The site on this target, a YCII-related domain-containing protein from Melioribacter, poses a mixed chemical problem. A helix and the loop after it place greasy side chains beside charged and polar groups, and a binder must cover the former without stranding the latter away from water. The structures and binding effects described here may be plausible, but all are computed and none is measured.

The target sequence: MSRFILLYIGDGKSGDPEKDSDNYNKYMEWLGKLNKILVSPANPLKDNTIVKSDRIIENVSVTGLSGYTIIEAANIKEAAEISKGCPFLDSGGVIEIAELIQMNR

The starting binder, a nanobody: DVQLVESGGGLVQAGGSLRVSCAASGRFFNFYSMGWFRQAPGKEREFVAAILGLGGSTYYADSVKGRFTISRDSAKNTVYLQMNSLKPEDTAVYYCAAFFGPNPRKARRPESWAYWGQGTQVTVSS

In silico complex, binder last:
Amino acid sequence: MSRFILLYIGDGKSGDPEKDSDNYNKYMEWLGKLNKILVSPANPLKDNTIVKSDRIIENVSVTGLSGYTIIEAANIKEAAEISKGCPFLDSGGVIEIAELIQMNR
Amino acid sequence: DVQLVESGGGLVQAGGSLRVSCAASGRFFNFYSMGWFRQAPGKEREFVAAILGLGGSTYYADSVKGRFTISRDSAKNTVYLQMNSLKPEDTAVYYCAAFFGPNPRKARRPESWAYWGQGTQVTVSS
């Protein structure tokens, strides 16, 4: 089993407050059902800031990163199949997935 | 998946106090929001109190504010409902509920909660 980060891109909102409220609860339910493969559940992010050698650009994001989850899976194909069920995708969100490489010590 | 087991129900005189407990099994206890609902005979299940995950706020139904206190013991994976100044109207089966996440939407609705215990009977005599 390896660990994979699910990076949530976009805010996952449809513009309909009632639908967004229901989708949020569905997302949290989906996340809880991951159960033993769940390593780090929901980690919302704010105040995205870009740092360059010569300046700092506040409240701007290159990707629209809004949060992340960490899961265990056998490989990235399995992690991607699991992520297809995520309600975040139903409201126009995108999930970027990468494997976390375990560093010795 | 969390499993919930309530305990501590019983018979108490009006004006008395009782504490009910909900033991939770499973990972990420502090991430769950926990709630208490109750159901009297012939009535719908109604919201009593909630304590949000990640050290979040507590909320109470108007009918119990100032009398009931919800609390969490993270070391024991347990949620408590301390019920003071009990009235005959508080007689019900008390159910523990859990939502995976620190901020359930529409938390006063039973439908918003994914996990439920079997309930514990509280009876308040006149």

Numbering runs sequentially along each chain rather than by an antibody scheme. Each step alters the incumbent, the best design so far.

## Step 1: positions 100 and 104

Are Phe100→Leu and Pro104→Ser, both in the binder's CDR3 loop, predicted to strengthen or weaken binding? They are predicted to weaken it greatly. Phe100 rests against target Leu31, Gly32, Leu38 and Pro41, while Pro104 only grazes target Asn25. The variant has no reliable placement. Losing the aromatic ring or loosening the loop could be responsible.

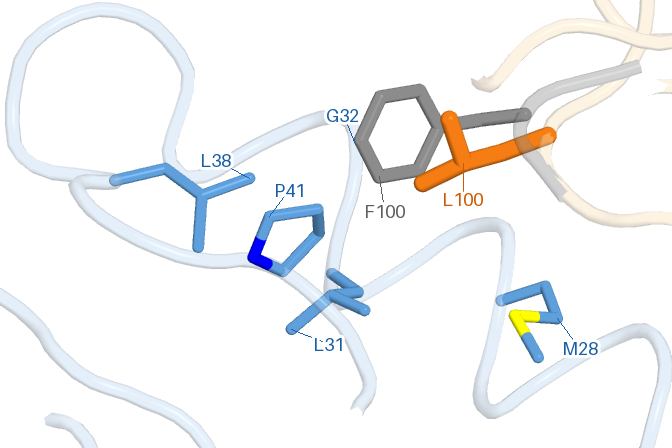
Phe100→Leu, laid onto the earlier pose near target Leu31, Gly32, Leu38 and Pro41, with the old side chain gray, the new one orange and target residues blue. In every panel, a dashed line is a polar contact in that particular model; the discussion ignores those that don't recur across predictions.

## Step 2: positions 28 and 113

Does a variant with Phe28→His in CDR1 and Trp113→Phe in CDR3 retain, exceed or fall short of the incumbent's predicted binding? It exceeds it, and both changes carry forward. Phe28 lies against target Leu38, Val39 and Pro41; histidine gives up Val39 but adds a hydrogen bond to the Leu38 backbone. Neither residue at 113 makes steady contact. Elsewhere, binder Lys106 gains a salt bridge to target Glu29, and binder Arg27 loses its bond to target Asn35's backbone. A ring that also hydrogen bonds plausibly suits this loop, though neither change is tested alone.

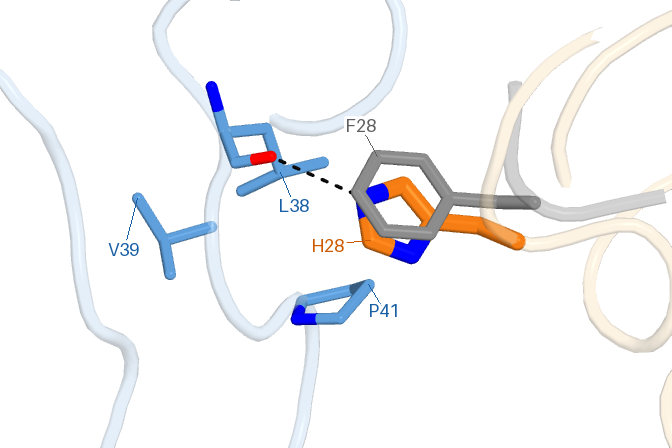
Phe28→His beside target Leu38, Val39 and Pro41.

## Step 3: positions 31 and 101

Is the nanobody expected to be a worse binder after Phe31→Met in CDR1 and Gly101→Met in CDR3? Yes, far worse. Phe31 covers target Met28, Pro41 and Ala42, and Gly101 just brushes Met28. No dependable pose remains, perhaps through loss of the ring, crowding at 101, or both.

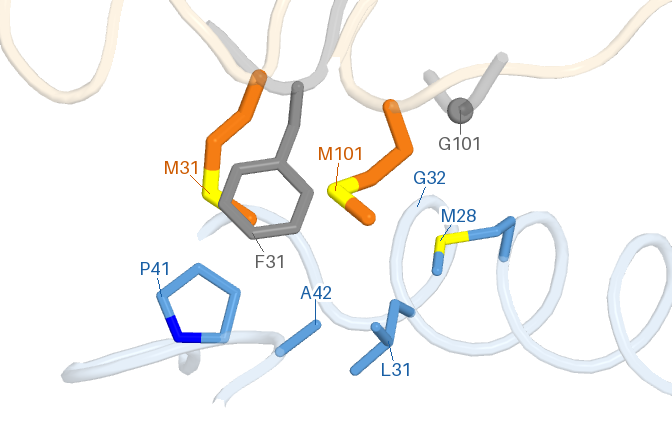
Phe31→Met and Gly101→Met near target Met28, Pro41 and Ala42.

## Step 4: position 114

Is Ala114→Asp in CDR3 predicted to strengthen or weaken binding? It is predicted to strengthen it, and joins His28 and Phe113 in the incumbent. Neither alanine nor aspartate steadily touches the target, so contacts do not explain the gain.

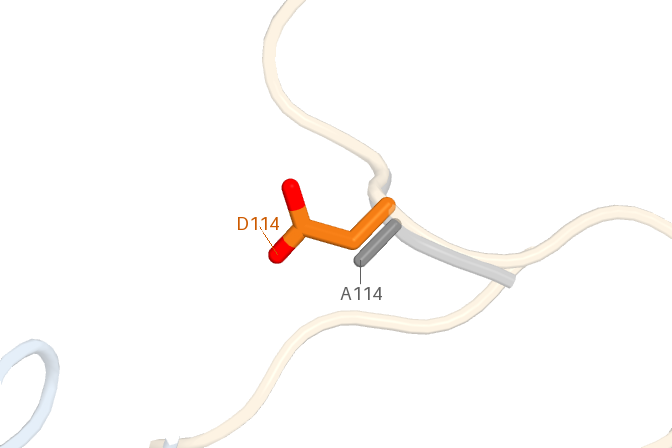
Ala114→Asp, with no target residue close enough to draw.

## Step 5: positions 27 and 100

With Arg27→Trp in CDR1 and Phe100→Ile, does predicted binding match, exceed or fall short of the incumbent's? It falls far short. Arg27 hydrogen bonds to the backbone of target Lys36 and Leu38, and Phe100 now lies against target Met28, Leu31, Gly32 and Leu38. The variant's position is uncertain, and either substitution could be the cause.

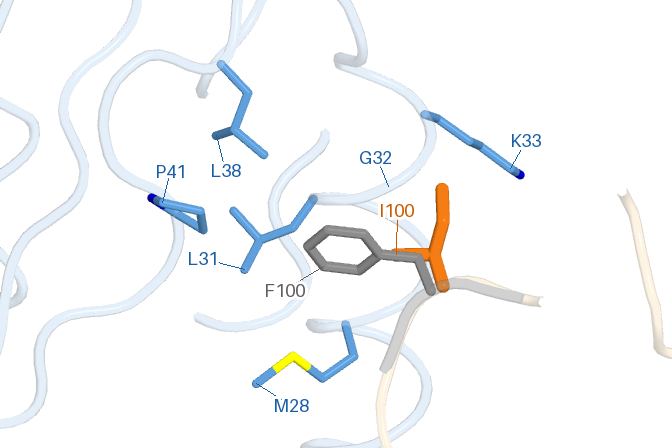
Phe100→Ile, laid onto the earlier pose near target Met28, Leu31, Gly32 and Leu38.

## Step 6: position 31

Does Phe31→Leu make a worse binder? Yes, a much worse one in the prediction, with no trustworthy pose. Leucine is still hydrophobic, so the target's Met28, Pro41 and Ala42 patch seems to need something more specific, perhaps phenylalanine's flat face.

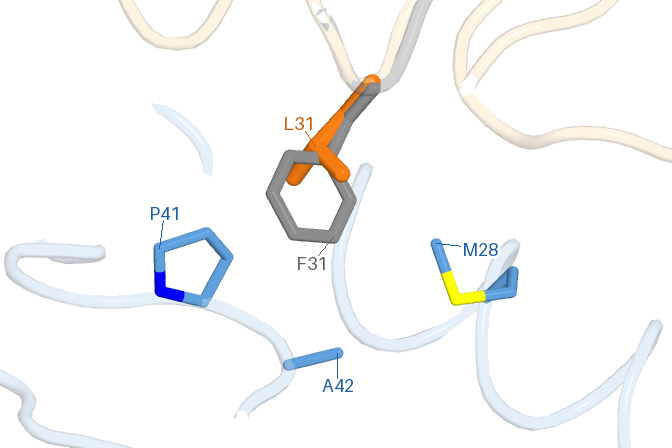
Phe31→Leu beside target Met28, Pro41 and Ala42.

## Step 7: position 27

Should Arg27→Ser strengthen or weaken binding? It is predicted to weaken it. The bonds to the backbone of target Lys36 and Leu38 vanish, and serine makes no lasting contact. It probably lacks the reach of arginine, whose long side chain can deliver hydrogen bond donors to backbone carbonyls.

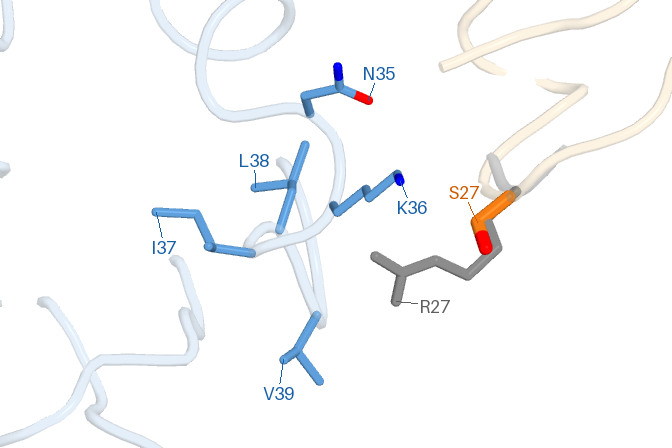
Arg27→Ser beside the target loop from Asn35 to Val39.

## Step 8: position 103

Does Asn103→Gln in CDR3 retain, exceed or fall short of the incumbent's modelled binding? It falls well short. Asn103 nestles against target Asn25 and hydrogen bonds to it; glutamine instead makes a backbone hydrogen bond with target Tyr24. Binder Phe100 loses target Met28 and binder Pro102 loses Tyr24, although new contacts appear, including binder Leu54 with target Pro44. One extra methylene apparently shifts the wider fit.

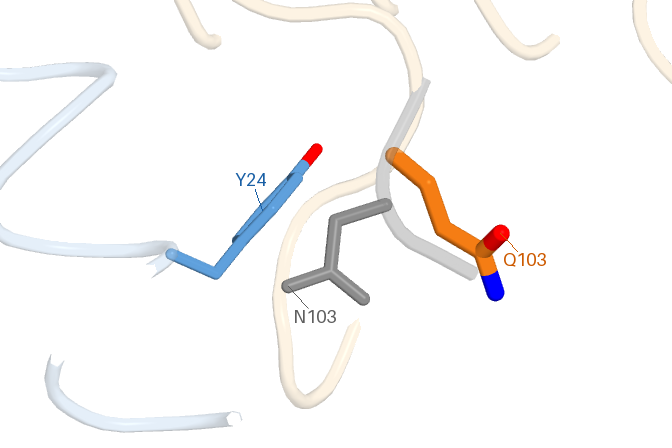
Asn103→Gln near target Tyr24, with the old binder laid onto the new pose.

## Step 9: position 31

Is predicted binding worse after Phe31→Met alone? Yes, by a wide margin. Methionine still meets target Met28 and Pro41 but misses Ala42. As with leucine, a nonaromatic chain seems a poor substitute for the ring.

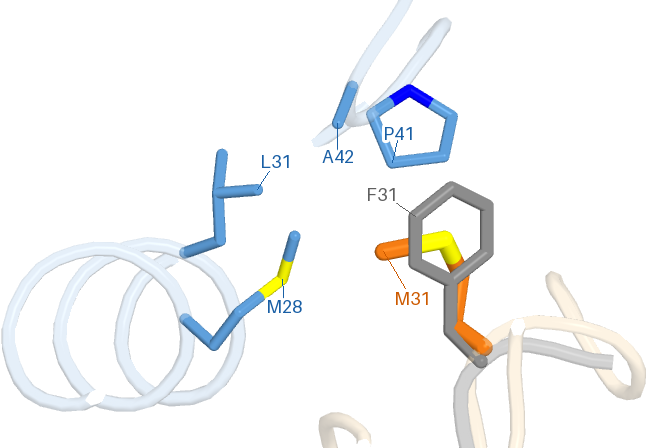
Phe31→Met near target Met28, Leu31, Pro41 and Ala42.

## Step 10: positions 28 and 31

Are His28→Asn and Phe31→Ser predicted to strengthen or weaken binding? They weaken it sharply in the model, leaving no settled pose. Both rings that flank target Pro41 give way to small polar groups, which probably cover it poorly, but their separate effects are unknown.

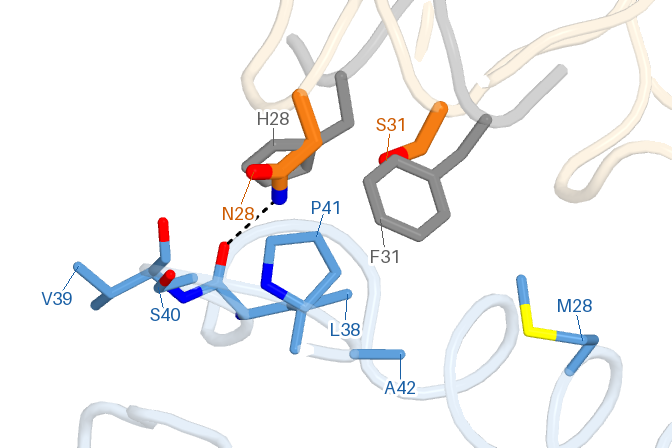
His28→Asn and Phe31→Ser near target Met28, Leu38, Pro41 and Ala42.

## Step 11: positions 54 and 115

Do Leu54→Val in CDR2 and Tyr115→Arg in CDR3 preserve, improve or reduce predicted binding? They reduce it greatly. Leu54 skims target Tyr24 and Met28, and valine skims only Met28. Tyr115 lightly meets target Asn35, whereas arginine has no steady partner. Such small contact losses hardly explain the result.

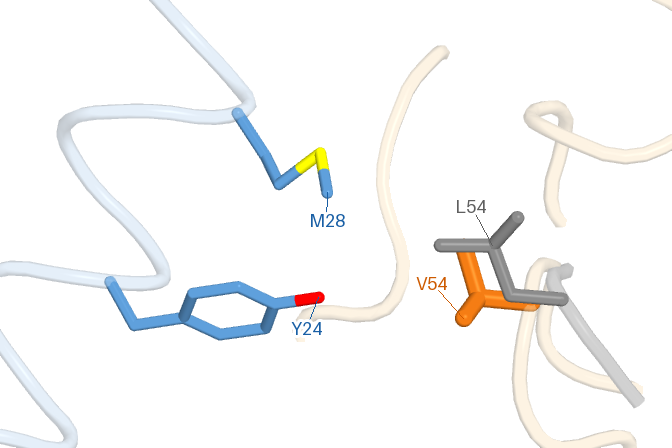
Leu54→Val near target Tyr24 and Met28.

## Step 12: position 102

Is the nanobody a worse binder after Pro102→Val in CDR3? Yes, it is computed to be far worse, and cannot be placed with confidence. Proline sits against target Tyr24 and Met28 while restricting its own backbone. Valine is similar in size, so ring shape or rigidity may be what matters.

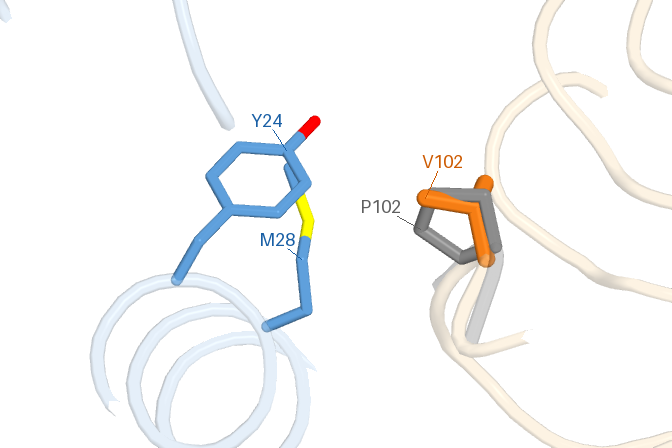
Pro102→Val, laid onto the earlier pose near target Tyr24 and Met28.

## Step 13: position 100

Is Phe100→Gly expected to strengthen or weaken binding? It is expected to weaken it severely, with no reliable pose. Glycine offers nothing to cover target Met28, Leu31, Gly32 and Leu38, and also frees the backbone. This lone change suggests that Phe100 is an anchor.

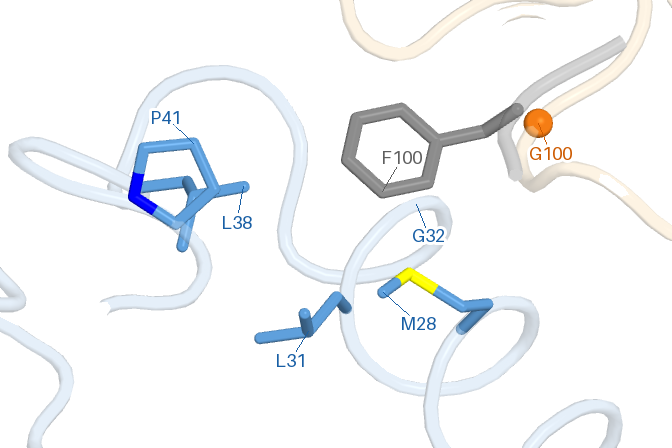
Phe100→Gly, laid onto the earlier pose near target Met28, Leu31, Gly32 and Leu38.

## Step 14: positions 31 and 106

Does Phe31→Met with Lys106→Tyr in CDR3 retain, exceed or fall short of the incumbent's predicted binding? It falls far short, and the pose becomes uncertain. Tyrosine cannot reproduce lysine's salt bridge to target Glu29. However, methionine at 31 is already costly alone, so the bridge's worth remains open.

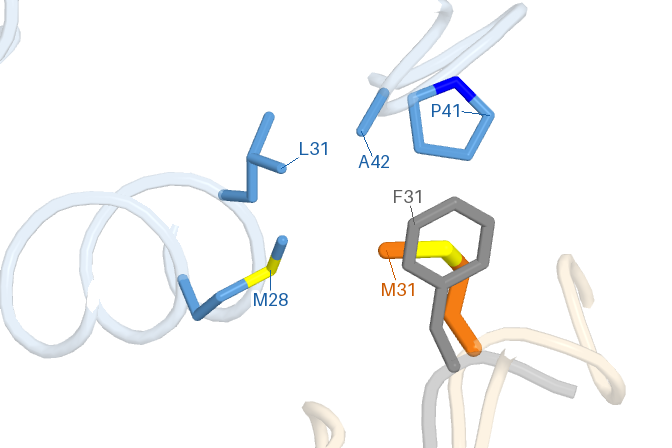
Phe31→Met, shown with target Met28, Leu31, Pro41 and Ala42.

## Step 15: position 28

Does His28→Trp make a worse binder? Yes, predicted binding drops steeply. Tryptophan touches target Leu38, Val39 and Pro41 but lacks histidine's bond to the Leu38 backbone. Binder Arg27 also loses target Lys36 and binder Phe100 loses Leu38, despite a new bond from binder Asp1 to target Asn35. The larger ring probably displaces its neighbours.

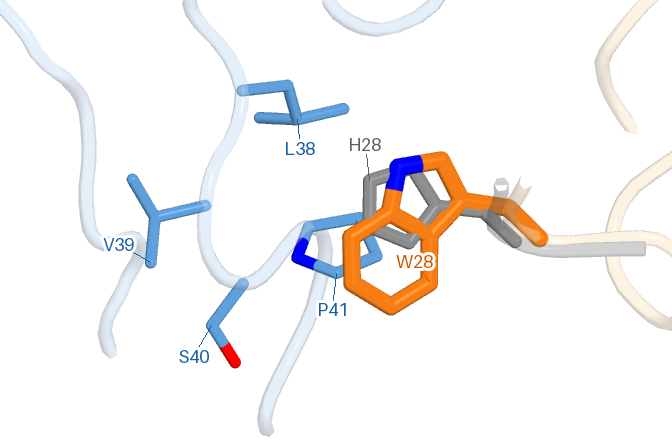
His28→Trp beside target Leu38, Val39, Ser40 and Pro41.

## Step 16: position 27

Is Arg27→Tyr predicted to strengthen or weaken binding? It is predicted to weaken it greatly. Tyrosine finds no steady contact in place of the bonds to target Lys36 and Leu38, and binder Asn103 loses its hydrogen bond to target Asn25. Bulk evidently cannot replace arginine's flexible reach and donor groups.

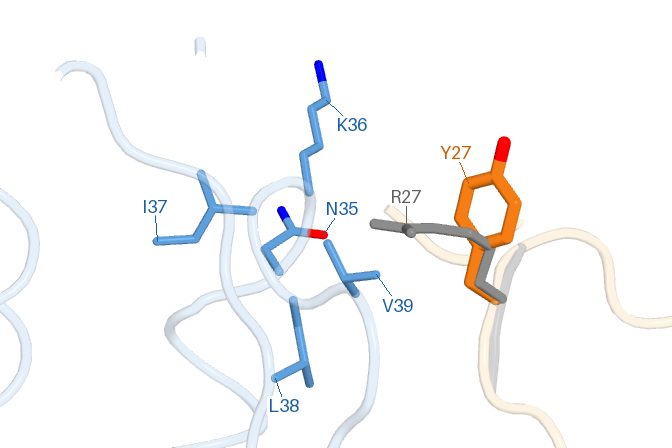
Arg27→Tyr beside the target loop from Asn35 to Val39.

## Step 17: position 115

Does Tyr115→Phe retain, exceed or fall short of the incumbent's modelled binding? It roughly retains it, and the incumbent stays. Only a glancing touch on target Asn35 disappears, suggesting that the hydroxyl contributes little.

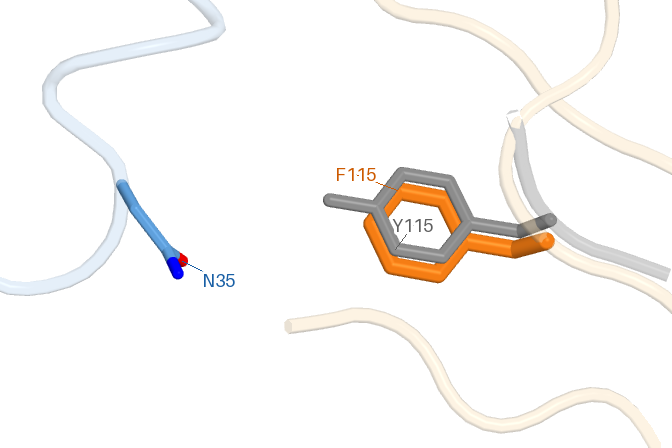
Tyr115→Phe near target Asn35.

## Step 18: positions 31 and 101

Is predicted binding worse after Phe31→Tyr and Gly101→Ser? Yes, far worse, with no dependable placement. Each change adds a hydroxyl near the target's nonpolar Met28. Crowding or burial of a polar group may be responsible, at either position.

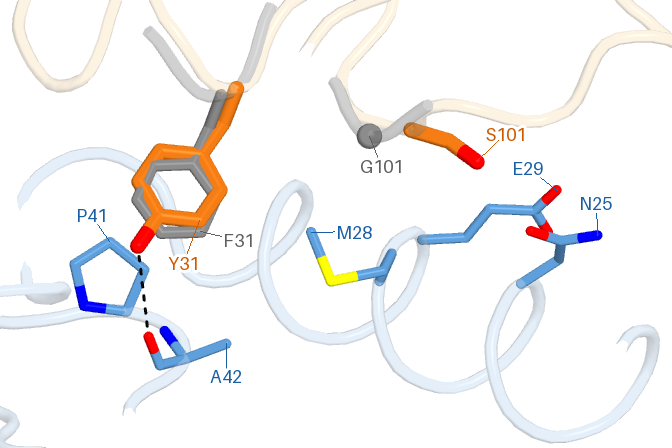
Phe31→Tyr and Gly101→Ser near target Asn25, Met28, Glu29, Pro41 and Ala42.

## Step 19: positions 28 and 100

Are His28→Tyr and Phe100→Tyr expected to strengthen or weaken binding? They are expected to weaken it greatly, and no clear pose emerges. Both original rings meet target Leu38. Tyrosine may be too long to mimic histidine's backbone bond, or too polar for the patch under Phe100; the pair cannot distinguish these.

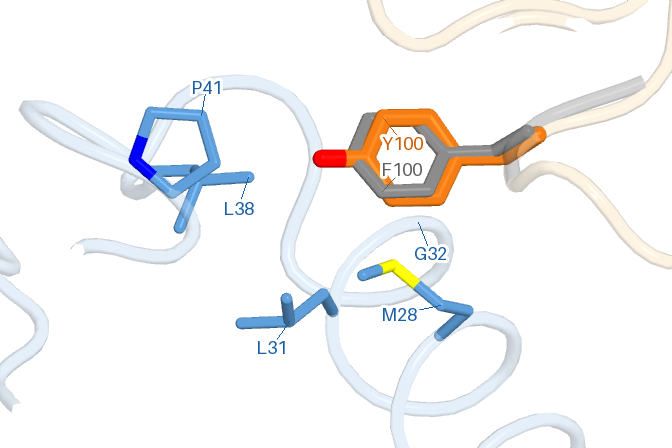
Phe100→Tyr, laid onto the earlier pose near target Met28, Leu31, Gly32 and Leu38.

## What the target asks of a binder

The best design carries Phe28→His, Trp113→Phe and Ala114→Asp. It is predicted to bind far better than the start, with a moderately confident interface.

Its sequence: DVQLVESGGGLVQAGGSLRVSCAASGRHFNFYSMGWFRQAPGKEREFVAAILGLGGSTYYADSVKGRFTISRDSAKNTVYLQMNSLKPEDTAVYYCAAFFGPNPRKARRPESFDYWGQGTQVTVSS

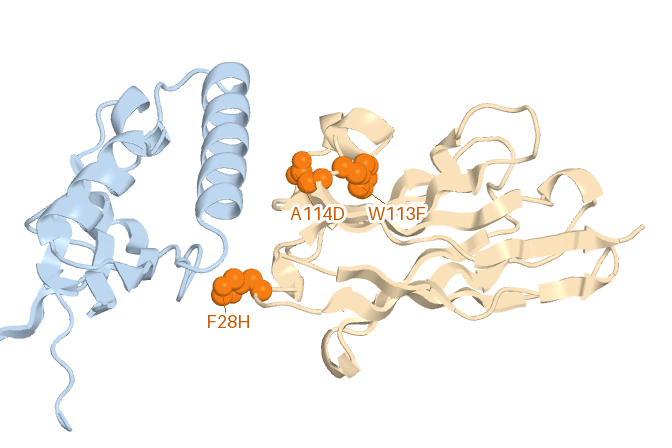
The whole final complex, with the target pale blue, the binder pale orange and side chains that differ from the start as orange spheres.

The predictions favor phenylalanine at binder positions 31 and 100, covering the nonpolar surface around target Met28, Leu31, Leu38 and Pro41. Along the target loop, they favor backbone hydrogen bonds from a long Arg27 and a compact His28. Against the helix, they favor a rigid Pro102 on target Tyr24 and a short Asn103 amide on target Asn25. Binder Arg105 and Lys106 pair with target Asp22 and Glu29, though neither is tested alone. Away from the contacts, Asp114 helps for unexplained reasons.

The predictions argue against nonaromatic replacements at 31, stripping the side chain from 100, tryptophan at 28, serine or tyrosine at 27, valine at 102 and a longer amide at 103. At these positions, chemical resemblance seems insufficient without the matching shape and reach.